# Shaping a minibinder for a WXG100 protein

The starting design was a 78-residue, three-helix minibinder lying along the helices of its target, a WXG100 family type VII secretion protein from Ruminococcus.

Target sequence: MTKYQLYCNFNLANKKADELDEIANSIKILANIRISDNINQIRANWSGDASNEFIKKLNAFSEKCKREADSISDIANTIRRVAKRTYDTEMKALEISRKRTYK

Starting binder sequence: MLSLAEALELVKKGNHDKLVEELKASLDEFELPVDAKEKAAAKVKELKKENGGKDSKELDKRAKGIVKEAEDAIEEVL

Predicted structure:
Amino acid sequence: MTKYQLYCNFNLANKKADELDEIANSIKILANIRISDNINQIRANWSGDASNEFIKKLNAFSEKCKREADSISDIANTIRRVAKRTYDTEMKALEISRKRTYK
Amino acid sequence: MLSLAEALELVKKGNHDKLVEELKASLDEFELPVDAKEKAAAKVKELKKENGGKDSKELDKRAKGIVKEAEDAIEEVL
Repeated sequence: MTKYQLYCNFNLANKKADELDEIANSIKILANIRISDNINQIRANWSGDASNEFIKKLNAFSEKCKREADSISDIANTIRRVAKRTYDTEMKALEISRKRTYK
Repeated sequence: MLSLAEALELVKKGNHDKLVEELKASLDEFELPVDAKEKAAAKVKELKKENGGKDSKELDKRAKGIVKEAEDAIEEVL
């Protein structure tokens, strides 16, 4: 594999990790904005034990969204870490191979 | 949603395109319960207006019915 191919593979992996971060951010927006607005609207228009139970379920769903977004972000960072290690290792191997070829 | 183990296997194989595709599809699974909840909240708001801006046992009964579909959608994800 050439130096150019190694660099392109590294950049492609990081670009895909960025796409995962965009997905994670979209899920965080659901939790932090849309569900929060929904809770506020229910509180403003409906009170009692049943509305409190519904709001409790909305909060639980919001926390699940946040946990899933964090998990996706962790996967994106794992891609970045693996891509960098692969790039560094293959570049070293390529350098060693060129030196052996001369001798 | 795709499990952590499944996601790590795709990372290990370098199959990043499939991983992105699977997780984008999963975004819709989170959005559907949110859409249902927003529609239910809007109906509850209209119900409150019809009741002269006041709470009542009738409002509570009808609001429970309105949010039932949204509650069921949440429980499927949880």

The binder's first helix rested on target Ile75 and Ile79. Its long second helix ran from target Ala13 to Trp46, crossing hydrophobic side chains and forming salt bridges with target Lys16 and Arg34. The third returned over target Trp46, Phe54 and Phe61.

Each candidate was made from, and compared with, the baseline, the best design up to that point. All structures and binding outcomes were predicted by computation, and none was measured.

## 1. Asp17→His + Leu23→Val

In the second helix, binder Asp17 formed a salt bridge with target Lys16, while binder Leu23 touched target Leu20 and Ile72. Swapped into the baseline, the substitutions severely impaired predicted binding and were discarded. No reliable bound arrangement emerged. Losing the charge pair may have mattered, although neither substitution was tested alone.

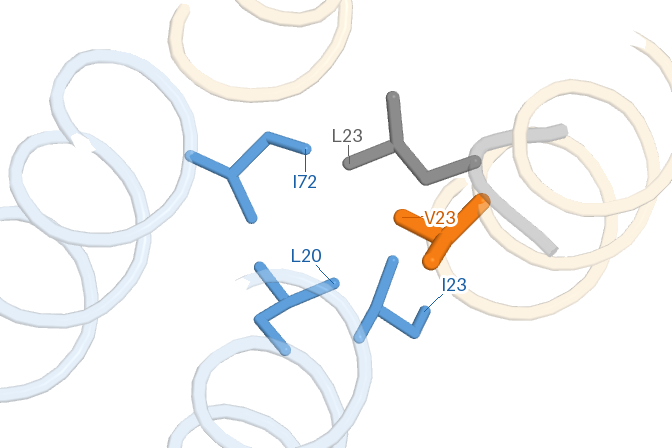
Leu23→Val laid onto the baseline's pose, with the old side chain gray, the new one orange, and target Leu20, Ile23 and Ile72 blue. Here and below, any dashes link polar atoms that lie close in one sampled model; the description keeps to bonds found in a majority of the models.

## 2. Ser26→Arg + Leu78→Met

Binder Ser26, in the second helix, had no lasting target contact, and the terminal Leu78 lay against target Ala60 and Lys64. With these substitutions, predicted binding went up, and the candidate became the baseline.

Binder Arg26 formed a salt bridge with target Glu68, while Met78 kept leucine's partners and added target Phe61. The charge pair, methionine's flexible reach, or both could explain the gain.

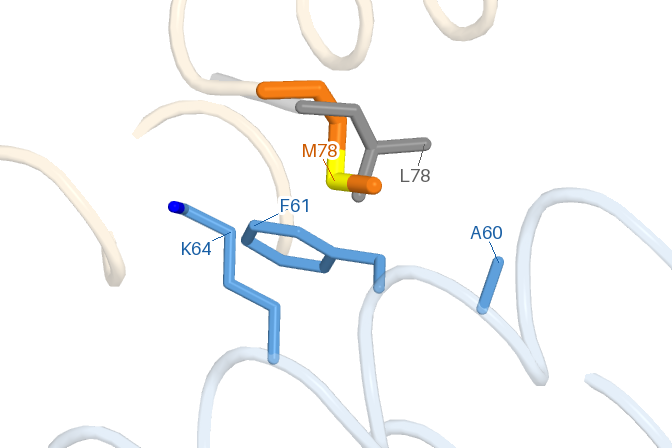
Leu78→Met beside target Ala60, Phe61 and Lys64.

## 3. Ala41→Leu + Glu71→Trp

Binder Ala41 touched target Gln41 and Ile42. In the third helix, binder Glu71 lay against target Phe54 and formed a salt bridge with target Lys57. On evaluation, the pair neither helped nor hurt predicted binding and was not kept.

The leucine met target Asn38 and Ile42, and the tryptophan covered target Glu53, Phe54 and Lys57. New packing may have roughly offset the loss of the salt bridge and of contacts elsewhere.

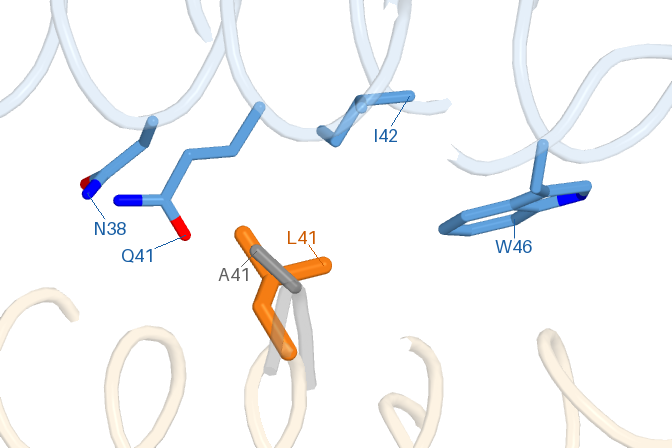
Ala41→Leu among target Asn38, Gln41, Ile42 and Trp46.

## 4. Phe30→Tyr + Val77→Phe

Binder Phe30 sat among target Ile27, Phe61, Lys64, Cys65 and Glu68, and binder Val77 also touched target Phe61. These substitutions impaired modelled binding, so the baseline stood.

The tyrosine hydrogen-bonded to target Glu68 but lost contact with target Phe61 and Lys64, which binder Phe77 now touched. Two large rings may have competed for one patch, at a cost the hydrogen bond could not repay.

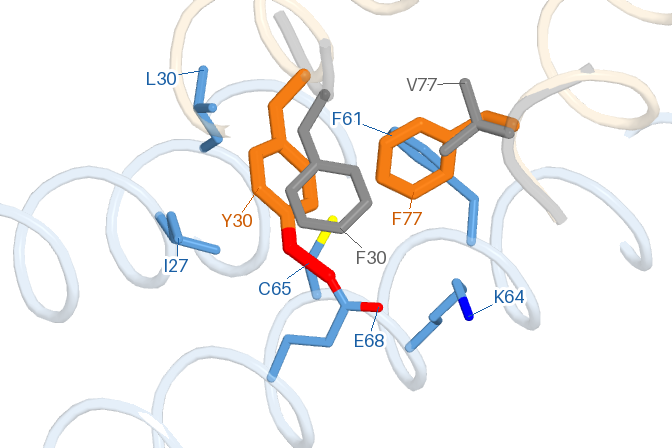
Phe30→Tyr + Val77→Phe with target Ile27, Phe61, Lys64, Cys65 and Glu68.

## 5. Ala7→Asp + Glu31→Pro

Binder Ala7, in the first helix, touched target Ile75, and binder Glu31, in the second, touched target Leu30. Predicted binding went down sharply, and the pair was dropped. The candidate could not be placed with confidence. Either substitution could be responsible, since aspartate brings charge to a hydrophobic contact and proline interrupts a helix's backbone hydrogen bonds.

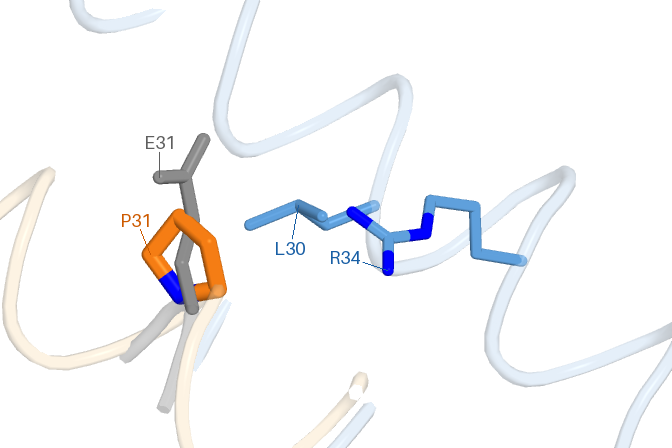
Glu31→Pro near target Leu30 and Arg34.

## 6. Lys45→Gly + Leu59→Asp

Binder Lys45 rested against target Asn45, which binder Leu59 only grazed from the third helix. When evaluated, the pair hurt predicted binding badly and was rejected. No dependable complex was found. The modest original contacts hardly explain the loss, but glycine's flexibility or a charge replacing leucine may have destabilized the binder's helices.

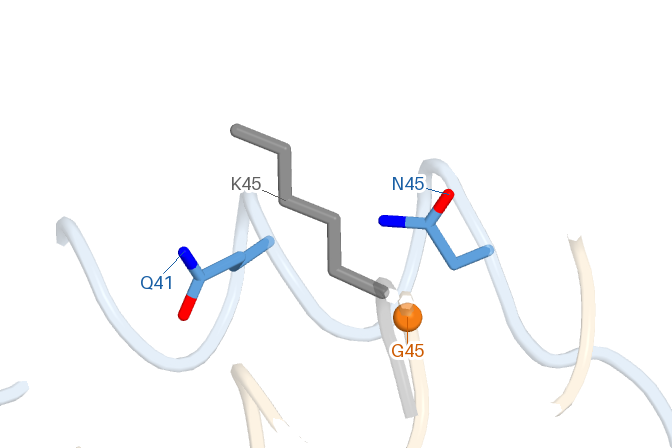
Lys45→Gly near target Gln41 and Asn45.

## 7. Val34→Arg + Lys48→Arg

Along the second helix, binder Val34 nestled against target Leu30, Arg34 and Ile35, and binder Lys48 touched target Asn45. Introduced into the baseline, the arginines greatly impaired computed binding and were discarded. The binder's placement became uncertain. Lysine to arginine is conservative, so the likelier cause was a long, positive side chain at position 34, in a largely hydrophobic site beside the target's own arginine.

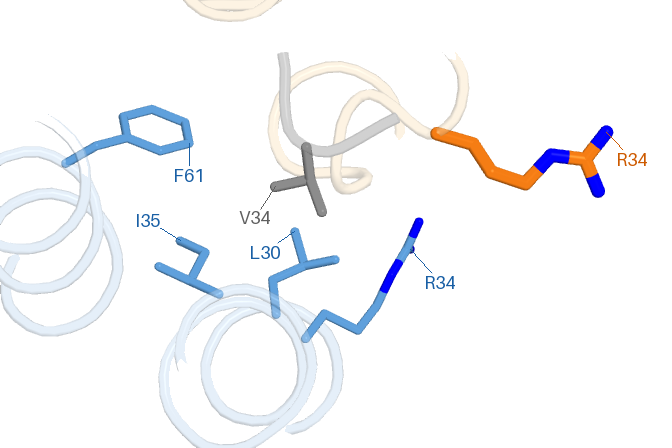
Val34→Arg laid onto the baseline's pose, with target Leu30, Arg34, Ile35 and Phe61.

## 8. Val34→Leu + Leu59→Asn

Binder Val34 touched target Leu30, Arg34 and Ile35, while binder Leu59 skimmed target Asn45. Here predicted binding went down, and the baseline was retained.

The new leucine kept valine's partners, and the asparagine had no consistent one. Elsewhere, the third helix lost some contacts with target Trp46 and Phe54. Extra bulk at position 34 or polarity at 59 may have shifted that helix.

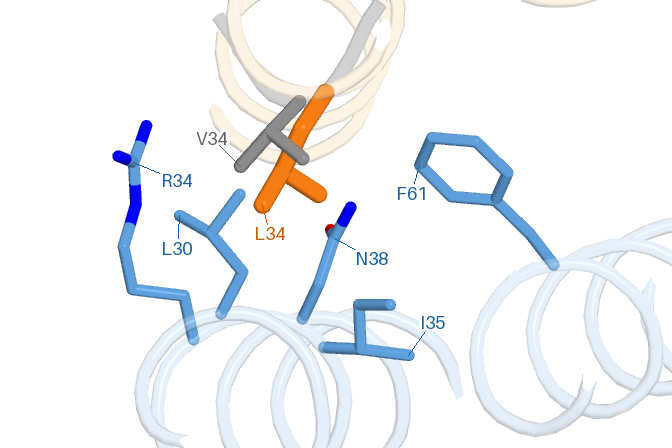
Val34→Leu among target Leu30, Arg34, Ile35, Asn38 and Phe61.

## 9. Glu31→Lys + Ala63→Glu

Binder Glu31 touched target Leu30, and binder Ala63, in the third helix, lay against target Trp46. The pair proved very harmful to predicted binding and was dropped. No trustworthy bound structure resulted. Glutamate may have been too large and polar beside the tryptophan, or lysine may have been repelled by target Arg34.

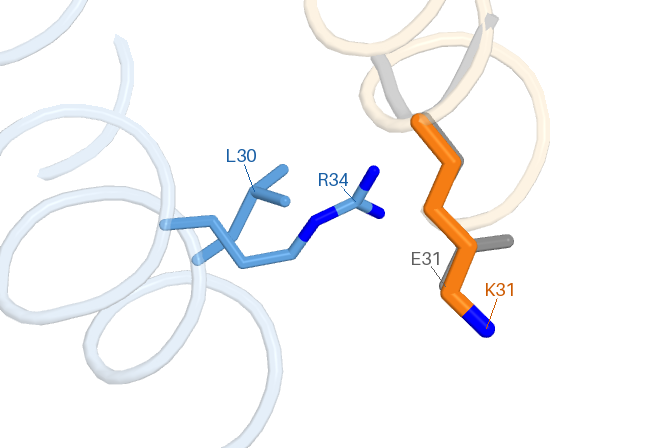
Glu31→Lys near target Leu30 and Arg34.

## 10. Leu23→Val + Phe30→Leu

Binder Leu23 touched target Leu20 and Ile72, and binder Phe30 occupied the patch around target Ile27, Phe61 and Cys65. Swapped in together, the smaller residues boosted predicted binding and entered the baseline.

The valine kept both partners and added target Ile23, as did nearby binder Leu27. Binder Leu30 held the hydrophobic patch but no longer touched the charged target Lys64 and Glu68. Less bulk may have let the second helix settle more snugly. Valine's acceptance here also suggests that Asp17→His drove the loss in candidate 1, though the background differed.

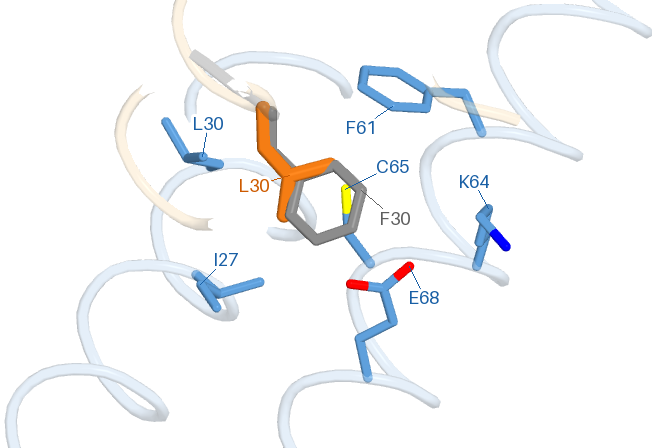
Phe30→Leu with target Ile27, Leu30, Phe61, Lys64, Cys65 and Glu68.

## 11. Leu30→Val + Asp60→Thr

Binder Leu30 touched target Ile27, Phe61 and Cys65, while binder Asp60, in the third helix, hydrogen-bonded to target Trp46. Predicted binding fell steeply, and the pair was discarded. New contacts could not be assigned reliably. Valine may have been too short for the patch, or threonine unable to preserve the hydrogen bond.

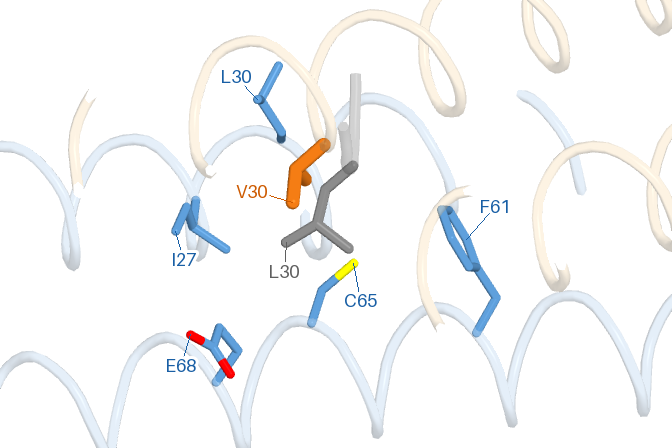
Binder Leu30→Val with target Ile27, Leu30, Phe61, Cys65 and Glu68.

## 12. Val20→Trp + Asp60→Phe

Binder Val20 lay against target Lys16 and Leu20, and binder Asp60 supplied the hydrogen bond to target Trp46. On evaluation, the aromatic pair severely hurt modelled binding and was rejected. No convincing complex emerged. Tryptophan may have overfilled valine's space, and phenylalanine cannot make aspartate's hydrogen bond, a possible weakness shared with candidate 11.

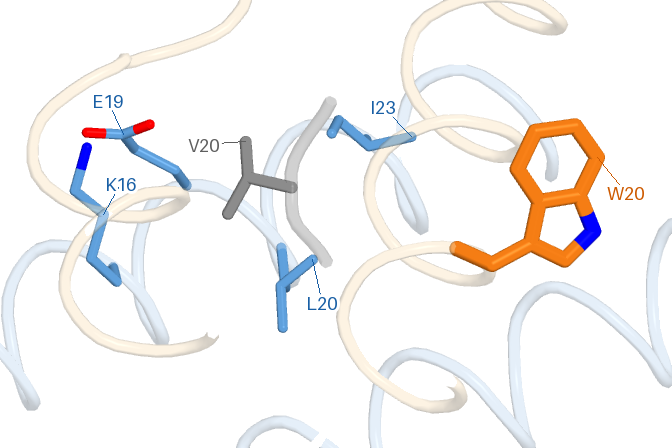
Val20→Trp laid onto the baseline's pose, with target Lys16, Glu19, Leu20 and Ile23.

## 13. Val11→Ala + Arg26→Glu

Binder Val11, in the first helix, touched target Ile79 and Val82. Binder Arg26 paired with target Glu68, though close to the positive target Lys64. The substitutions strongly impaired predicted binding and were not kept. The bound position was left unresolved. Charge reversal probably turned attraction to target Glu68 into repulsion, and alanine may have covered too little hydrophobic surface.

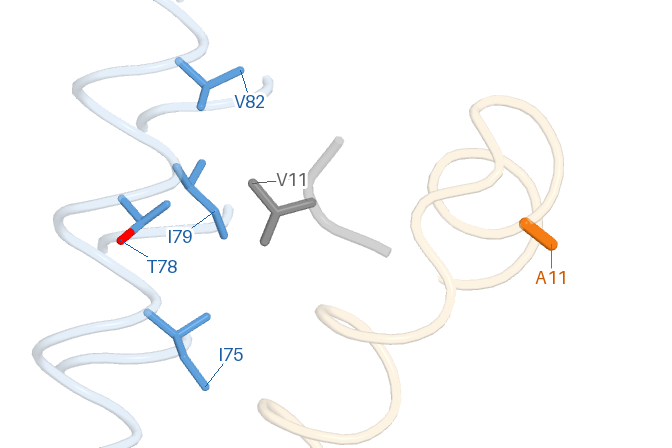
Val11→Ala laid onto the baseline's pose, with target Ile75, Thr78, Ile79 and Val82.

## 14. Lys24→Pro + Val77→Ser

Binder Lys24 touched target Ile23, and binder Val77, ending the third helix, touched target Phe61. Computed binding went far down, leaving the baseline in place. The candidate had no well-defined seat on the target. Proline may have distorted the second helix, while small, polar serine would poorly replace valine against an aromatic ring.

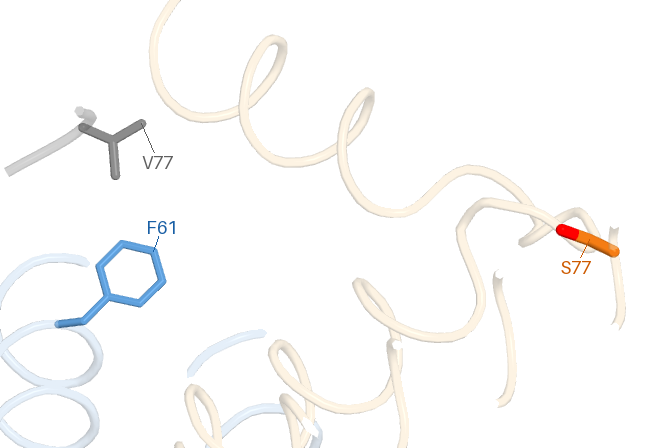
Val77→Ser laid onto the baseline's pose, with target Phe61.

## 15. His16→Met + Lys37→Ile

In the second helix, binder His16 touched target Ala13, Lys16 and Ile79. Binder Lys37 lay against target Leu58 and Phe61 and made a backbone hydrogen bond with target Asn38. When evaluated, the pair helped predicted binding and was carried forward.

The methionine retained target Ala13 and Lys16, and the isoleucine met target Asn38, Leu58 and Phe61. Binder Glu38 and Ala41 also gained contact with target Asn38, and Ala41 added a backbone hydrogen bond with target Gln41. Removing a charge beside hydrophobic residues plausibly tightened this region, although methionine may have contributed.

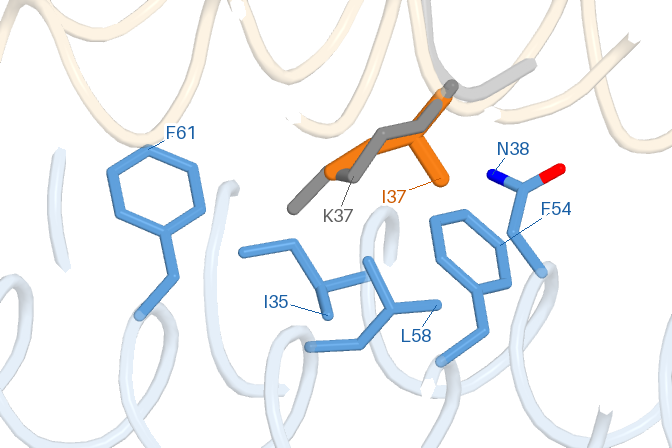
Lys37→Ile among target Ile35, Asn38, Phe54, Leu58 and Phe61.

## 16. Glu29→Ile + Ala42→Lys

Binder Glu29 had no persistent target partner, and binder Ala42 only brushed target Gln41. Placed in the baseline, the substitutions did not appreciably alter predicted binding and were not adopted. The isoleucine likewise found no partner, and the lysine merely grazed target Gln41. Both second-helix positions were probably too peripheral to matter much.

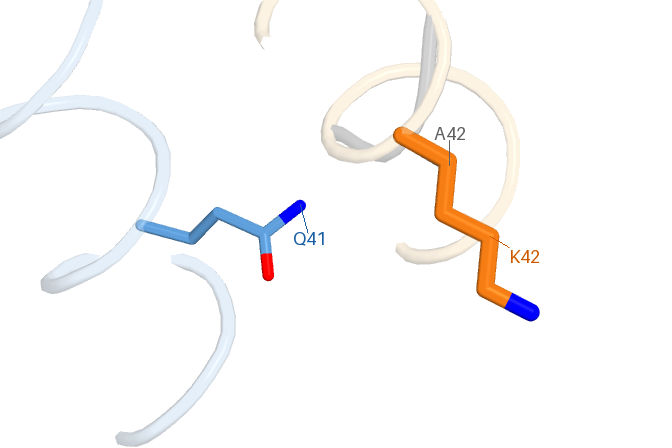
Ala42→Lys near target Gln41.

## 17. Ser3→Thr + Glu75→Asp

In the baseline, neither binder Ser3, in the opening loop, nor binder Glu75, in the third helix, touched the target consistently. Predicted binding stayed about level, and the baseline was retained. The threonine remained unengaged. The aspartate formed a salt bridge with target Lys57 while binder Glu71 lost its own, suggesting that one charge pair simply replaced another.

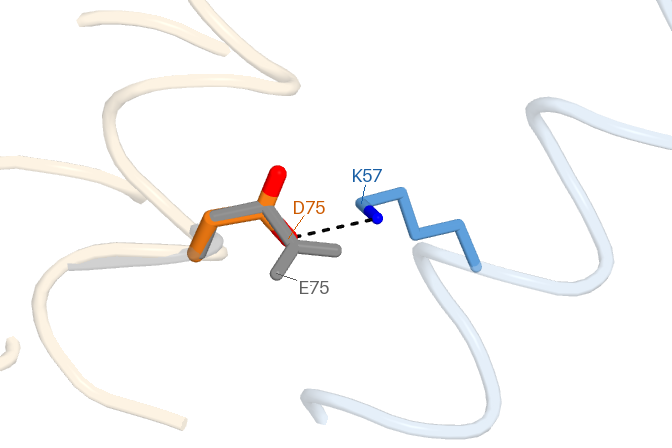
Glu75→Asp beside target Lys57.

## The final design and what the target wants

Candidate 15 was the best design, with predicted binding far better than that of the start. It carried His16→Met + Leu23→Val + Ser26→Arg + Phe30→Leu + Lys37→Ile + Leu78→Met.

Final binder sequence: MLSLAEALELVKKGNMDKLVEEVKARLDELELPVDAIEKAAAKVKELKKENGGKDSKELDKRAKGIVKEAEDAIEEVM

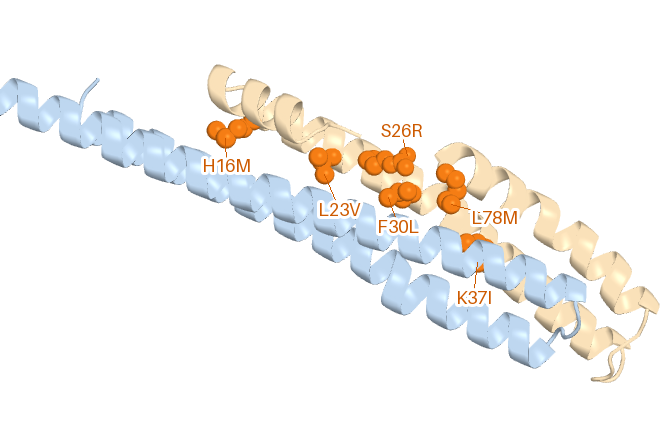
The final complex, with the target pale blue, the binder pale orange, and side chains that differ from the start as orange spheres.

The predictions favored a long stripe of moderately sized hydrophobic side chains. Binder Leu30, Val34, Ile37, Val77 and Met78 surrounded target Phe61, and binder Val20 and Val23 met target Leu20. Small nonpolar residues held the ends, with binder Ala7 and Val11 against target Ile75 and Ile79, and binder Ala63 against target Trp46. The favored designs also supplied polar partners: binder Asp17 for target Lys16, binder Arg26 for target Glu68, binder Asp35 and Glu38 for target Arg34, and binder Asp60 for target Trp46.

Because substitutions came in pairs, preferences at single positions remain inferences. With that limit, the predictions favored preserving these polar partners and a hydrophobic residue at binder position 59, while avoiding proline or glycine in the long helix, new charges against hydrophobic patches, and larger rings where a side chain already fitted closely.